# Nanobody substitutions against a gammaproteobacterial DNA-binding protein

The target is a DNA-binding protein from Gammaproteobacteria, possibly just one domain of it: MSVSESISGKYGPLLSLQELAEILHRSPDGLRIALRGEQAYAKKLNSTKVKIGRRIYFSTPAIARLISDEFLGGVVNEAS

The starting nanobody, numbered sequentially rather than by an antibody scheme, is: EVQLVESGGGLVQAGGSLRLSCVASGIITDSNRLAWYRQPPGNERDWVATIVDGYTFYADSVKGRFTVSRDNAKNTLYLQMNSLEPEDTATYYCWDNDRRIWGQGTLVTVSS

Here is the predicted structure of the unmutated complex.
Amino acid sequence: MSVSESISGKYGPLLSLQELAEILHRSPDGLRIALRGEQAYAKKLNSTKVKIGRRIYFSTPAIARLISDEFLGGVVNEAS
Amino acid sequence: EVQLVESGGGLVQAGGSLRLSCVASGIITDSNRLAWYRQPPGNERDWVATIVDGYTFYADSVKGRFTVSRDNAKNTLYLQMNSLEPEDTATYYCWDNDRRIWGQGTLVTVSS
Repeated sequence: MSVSESISGKYGPLLSLQELAEILHRSPDGLRIALRGEQAYAKKLNSTKVKIGRRIYFSTPAIARLISDEFLGGVVNEAS
Repeated sequence: EVQLVESGGGLVQAGGSLRLSCVASGIITDSNRLAWYRQPPGNERDWVATIVDGYTFYADSVKGRFTVSRDNAKNTLYLQMNSLEPEDTATYYCWDNDRRIWGQGTLVTVSS
């Protein structure tokens, strides 16, 4: 089972900030603060945002791709 | 406090159809992300379908056979299930992402 299939099976096609934080093993508040920064990992995560109506979500396939490409090594490993 | 109640499950032969309903005790709007999940016997709960702001999304295993919809005036989420297969046997759960609440589930059994 691919990373994309595993995440989609549990969370579906769209992720809230809280769901993304669960996937990244971060607190929602910590993730929110990190995403306001100018670091490369923050820009990559922000690029996965999709607006649906008045809400902003993170695309599950896009997040799965970033996790697979190891760009999130800094996000997942760094703050630990 | 809002509660979700699923209904419409039952026993059906392969190739048959069922429509599930999920009634919310509170108001739902188009911006609410509502979803159906299912838990096959002995397995984890898996995502089936999502509806938000008129956009619908489906797991590959159900595309073309299942349709999610909602009627906000009735605070109700629906799942129309056609061309049912034994592999669709599961307890089906309604999920409200904004409130982070689950329904109690309704059992669907598809016999060959």

All structures here are modeled, and every binding effect is a prediction rather than a measurement.

## Thr50 to Trp

Should I expect Thr50 to Trp, in the binder's CDR2, to boost binding? No, expect a steep decline. Threonine rests against target Pro13, whereas the tryptophan variant finds no reliable placement on the target. The large indole ring probably lacks room here. The starting design remains the incumbent, the best so far.

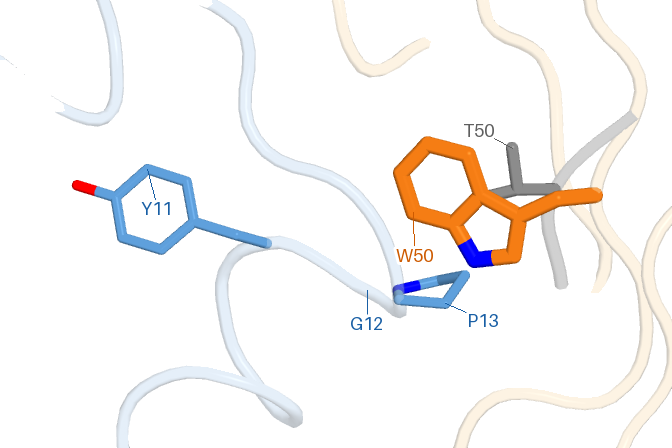
Thr50 to Trp near target Tyr11, Gly12 and Pro13, with the old side chain gray, the new one orange and target residues blue. Dashes in these pictures mark polar contacts in a single prediction; some don't hold up in repeat predictions, and the text doesn't count them.

## Arg33 to Phe

Does Arg33 to Phe, in CDR1, leave binding intact? No, it impairs predicted binding and is discarded. Arginine forms a salt bridge with target Glu19, hydrogen-bonds to the target's Leu14 backbone and contacts its Tyr57. Phenylalanine lies against both Leu14 and Tyr57 but cannot supply either polar bond, which probably explains the loss. Binder Trp47 also loses its packing against target Gly9.

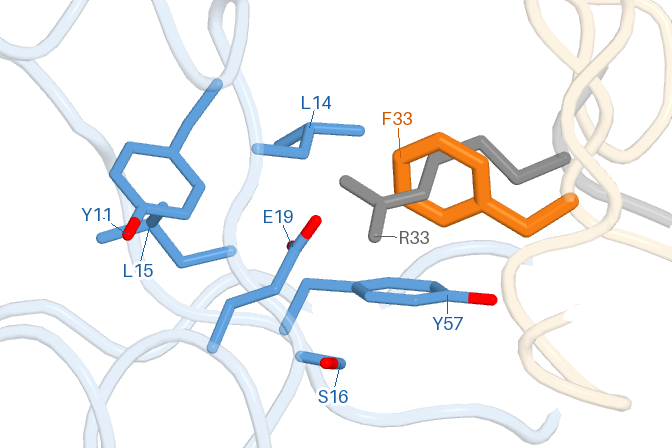
Arg33 to Phe near target Leu14, Glu19 and Tyr57.

## Ser31 to Glu

If Ser31 to Glu were adopted in CDR1, would it be worth keeping? Yes, predicted binding improves, making this variant the incumbent. Serine only grazes target Arg54, Arg55 and Tyr57. The longer, negatively charged glutamate forms a salt bridge with Arg54, apparently outweighing a lost contact between binder Asp53 and target Gly53.

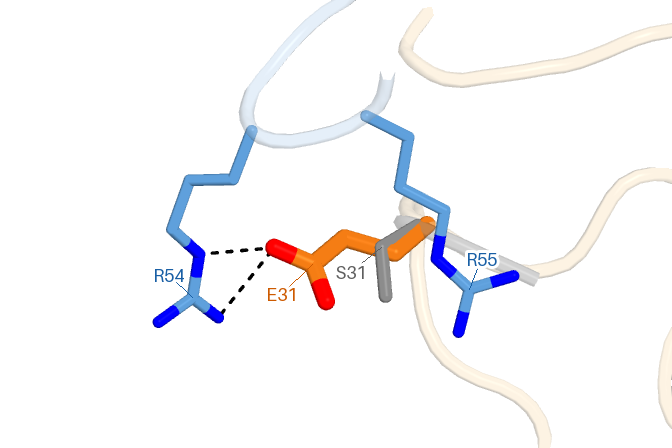
Ser31 to Glu beside target Arg54 and Arg55.

## Tyr55 to Asn

Does Tyr55 to Asn, in CDR2, help, hurt or make no difference? It is predicted to be neutral, so tyrosine stays. The aromatic ring leans on target Ile52, which the smaller asparagine hardly reaches. That contact seems to contribute little.

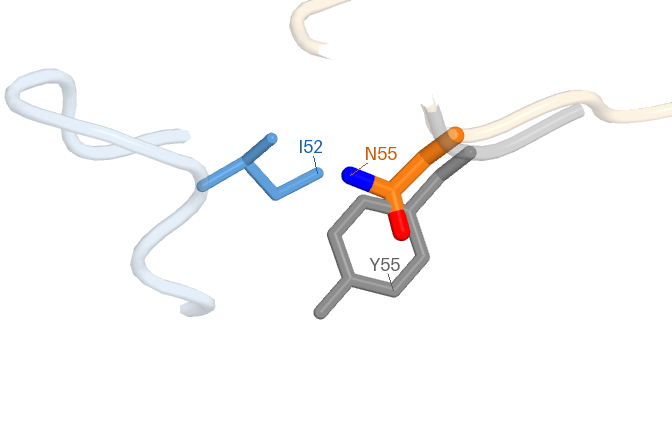
Tyr55 to Asn beside target Ile52.

## Arg33 to Thr

What does Arg33 to Thr do to the strength of the complex? It greatly weakens the modeled complex and is rejected. Arginine engages target Leu14, Glu19 and Tyr57, but with threonine no dependable binding arrangement emerges. Short and uncharged, threonine presumably offers neither arginine's salt bridge nor the packing that phenylalanine retains.

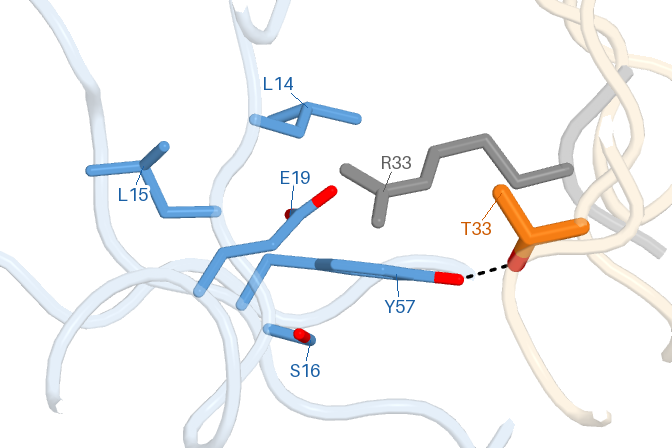
Arg33 to Thr near target Leu14, Glu19 and Tyr57.

## Arg33 to Lys

Does Arg33 to Lys improve complementarity with the target? Yes, predicted binding improves, and this variant becomes the incumbent. Lysine preserves the salt bridge to target Glu19, the hydrogen bond to its Leu14 backbone and the contact with its Tyr57, though it no longer packs against Leu14.

Nearby, binder Trp47 trades packing on target Gly9 for target Tyr11, binder Val52 reaches target Tyr57, and binder Asn97 hydrogen-bonds to target Ser16. Binder Thr50 leaves target Pro13. The slimmer cation may let these neighbors settle more favorably.

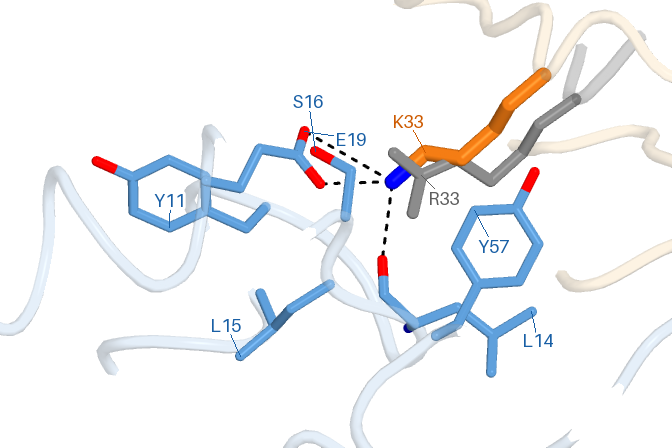
Arg33 to Lys near target Tyr11, Leu14, Ser16, Glu19 and Tyr57.

## Asn32 to Thr

Should I expect Asn32 to Thr, in CDR1, to boost binding? No, expect essentially no change. Neither side chain makes a lasting contact with the target, which probably explains the indifference. The incumbent keeps asparagine.

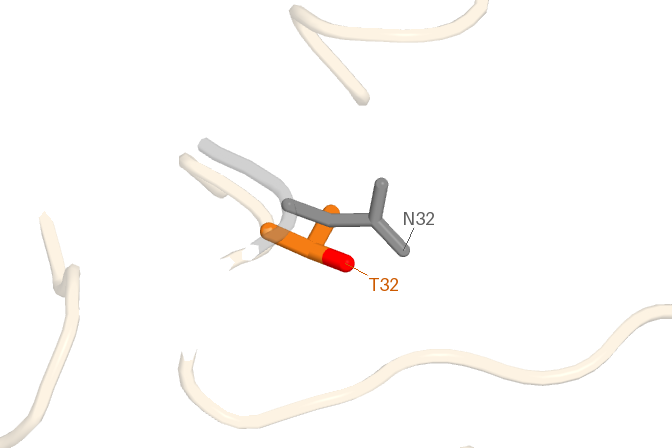
Asn32 to Thr, with no target residue close enough to draw.

## Val52 to Met

Does Val52 to Met, in CDR2, leave binding intact? No, predicted binding suffers badly, so valine stays. Valine sits against target Ile52 and Tyr57, and methionine touches both plus target Leu14. The contacts alone do not explain the drop, though a long, flexible chain may fit this hydrophobic patch less well than a compact, branched one.

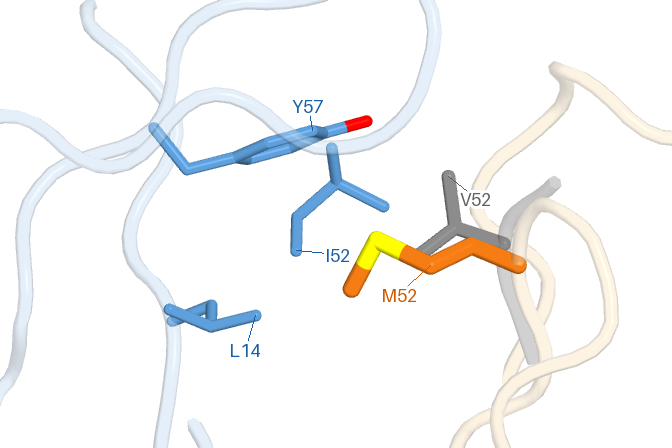
Val52 to Met among target Leu14, Ile52 and Tyr57.

## Asp53 to Glu

Would Asp53 to Glu, in CDR2, be worth keeping? Not especially; predicted binding barely changes, and the incumbent stands. Aspartate touches target Ile52 and hydrogen-bonds to the target's Gly53 backbone. Glutamate, one carbon longer, loses that bond but packs against both residues, apparently an even trade.

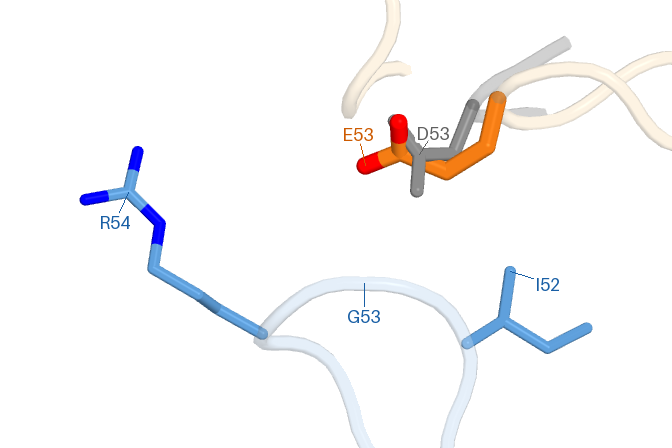
Asp53 to Glu near target Ile52, Gly53 and Arg54.

## Val52 to Gly

Is Val52 to Gly helpful, harmful or neutral? It is predicted to be very harmful and is dropped. Without the side chain that meets target Ile52 and Tyr57, the binder has no convincing docked position. Glycine probably leaves a gap and loosens the backbone. Together with methionine, it suggests a narrow tolerance for size and shape.

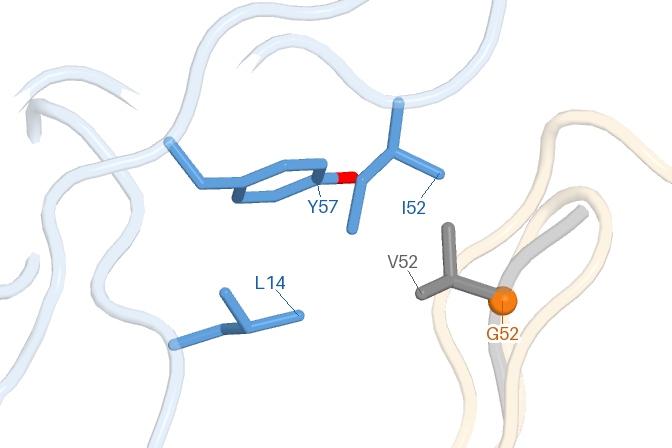
Val52 to Gly, laid onto the earlier design's pose, near target Leu14, Ile52 and Tyr57.

## Arg100 to Lys

What does Arg100 to Lys, in CDR3, do to the strength of the complex? It is predicted to weaken it, so arginine stays. Arginine lies against target Gln18 and forms a salt bridge with target Glu22. Lysine keeps the Gln18 contact and adds a hydrogen bond there, but loses the bridge. Charge alone seems insufficient, perhaps because arginine's reach and broad tip matter.

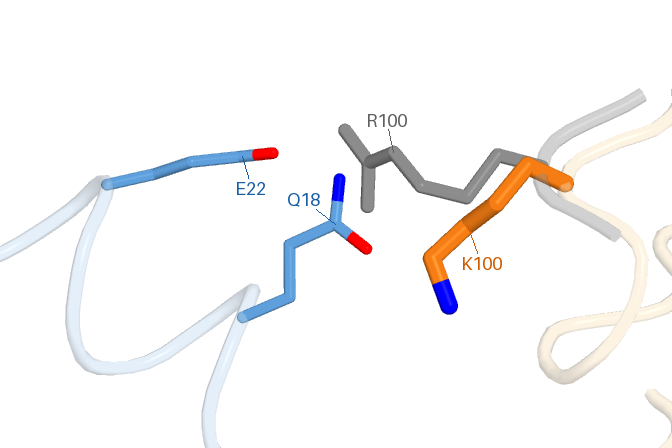
Arg100 to Lys beside target Gln18 and Glu22.

## Tyr55 to Phe

Does Tyr55 to Phe improve complementarity at the interface? No, predicted binding is about the same, and the incumbent is retained. Both rings rest on target Ile52, so the hydroxyl appears dispensable. As with asparagine, this position proves forgiving.

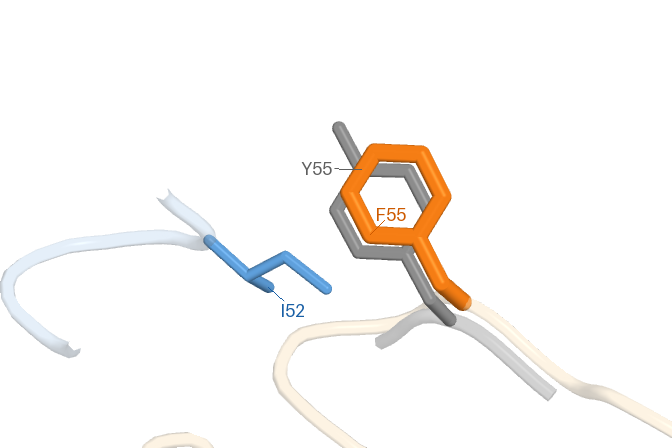
Tyr55 to Phe beside target Ile52.

## Asn97 to Asp

Should I expect Asn97 to Asp, in CDR3, to boost binding? Yes, a boost is likely, and this variant takes over as incumbent. Both residues hydrogen-bond to target Ser16, and aspartate also presses against target Glu19, bringing like charges together. Meanwhile, binder Glu31 loses its salt bridge to target Arg54, and binder Asp53 its hydrogen bond to target Gly53.

These contacts do not readily explain the gain. Possibly the carboxylate accepts a stronger hydrogen bond from the target's serine while binder Lys33 tempers the repulsion.

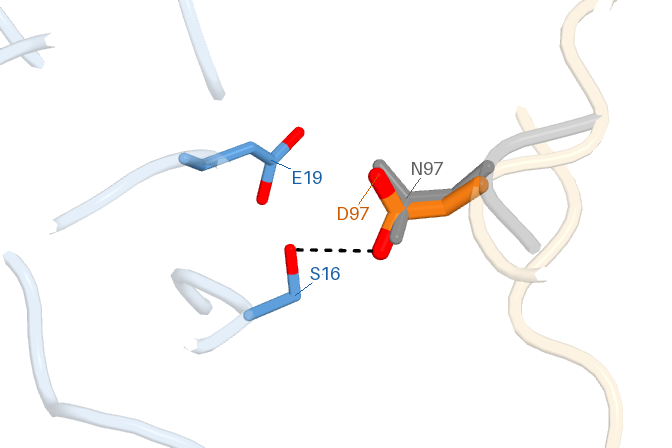
Asn97 to Asp beside target Ser16 and Glu19.

## Asp97 to Lys

Does Asp97 to Lys leave binding intact? No, it severely impairs predicted binding, so aspartate stays. Although a positive charge might seem to suit target Glu19, the variant yields no trustworthy complex. Lysine may be too long to bond with target Ser16 as asparagine and aspartate do, and may repel binder Lys33, which already pairs with that glutamate.

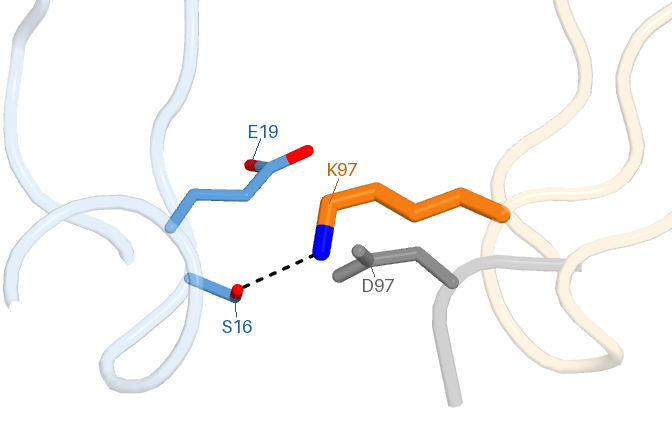
Asp97 to Lys beside target Ser16 and Glu19.

## Lys33 to Leu

If Lys33 to Leu were adopted, would it be worth keeping? No, predicted binding declines, and lysine is retained. Leucine packs against target Leu14 and Tyr57 but, like phenylalanine, forfeits the Leu14 backbone bond and the salt bridge to target Glu19, the likely cause of the decline.

Binder Tyr37 gains a hydrogen bond to the target's Tyr11 backbone, but binder Trp47, Val52 and Asp97 lose their respective links to target Tyr11, Tyr57 and Ser16.

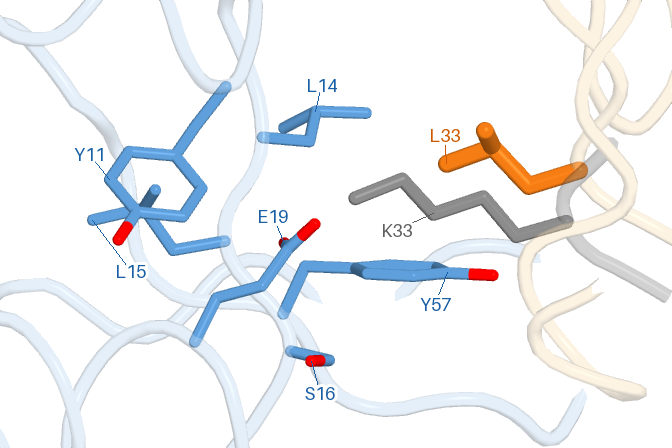
Lys33 to Leu near target Tyr11, Leu14, Ser16, Glu19 and Tyr57.

## Arg100 to Leu

Does Arg100 to Leu help, hurt or make no difference? It hurts predicted binding and is not kept. Both side chains lie against target Gln18, and the incumbent's arginine no longer shows a salt bridge to target Glu22, so the contacts leave the decline unexplained. Arginine may simply suit this polar, acidic helix better than leucine does.

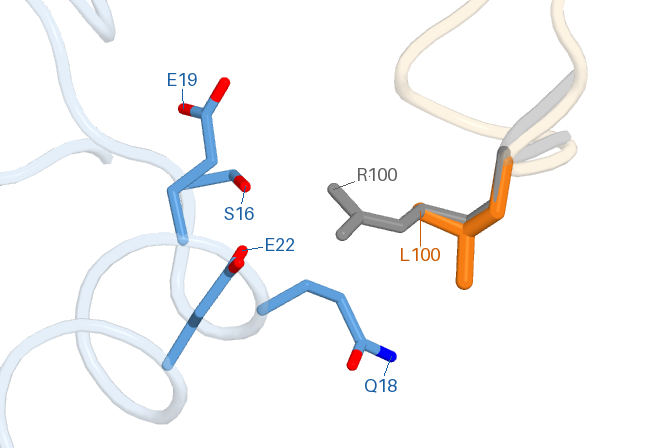
Arg100 to Leu near target Gln18, Glu19 and Glu22.

## The final design

The best design carries Ser31 to Glu, Arg33 to Lys and Asn97 to Asp. It is predicted to bind far better than the starting nanobody, with a confidently modeled interface.

Its sequence is: EVQLVESGGGLVQAGGSLRLSCVASGIITDENKLAWYRQPPGNERDWVATIVDGYTFYADSVKGRFTVSRDNAKNTLYLQMNSLEPEDTATYYCWDDDRRIWGQGTLVTVSS

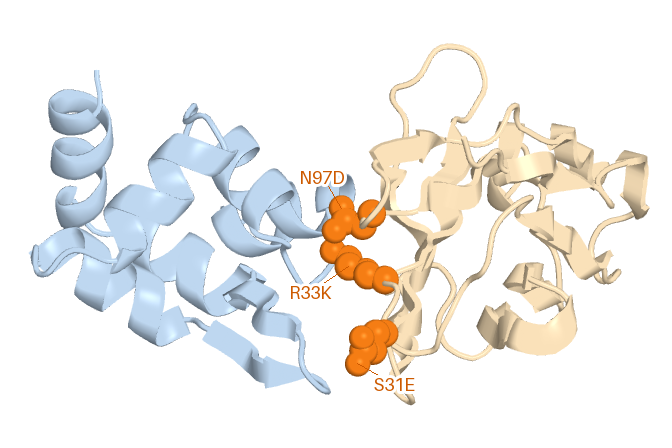
The final complex, with the target pale blue, the binder pale orange and side chains that differ from the start as orange spheres.

## What this target wants from a binder

The predictions favor a long, positive side chain at binder position 33, lysine over arginine, to engage target Glu19 and the Leu14 backbone. They also favor compact, hydrophobic valine at binder 52 against target Ile52 and Tyr57, a short hydrogen-bond acceptor at 97, preferably aspartate, for target Ser16, and arginine at 100 beside target Gln18. Glutamate is preferred to serine at binder 31, although in the final model it bonds through its backbone to target Arg55 instead of pairing with Arg54.

Other contacts persist but go untested: binder Trp47 along target Gly9, Tyr11, Gly12 and Pro13, binder Phe57 on target Pro13 and Leu14, and a salt bridge from binder Asp98 to target Arg55. Binder positions 32, 53 and 55 tolerate the substitutions tried.

The models argue against tryptophan at binder position 50, uncharged residues at 33, glycine or methionine at 52, lysine at 97, and lysine or leucine at 100. Overall, they favor side chains of the right size and shape over extra contact or simple charge matching.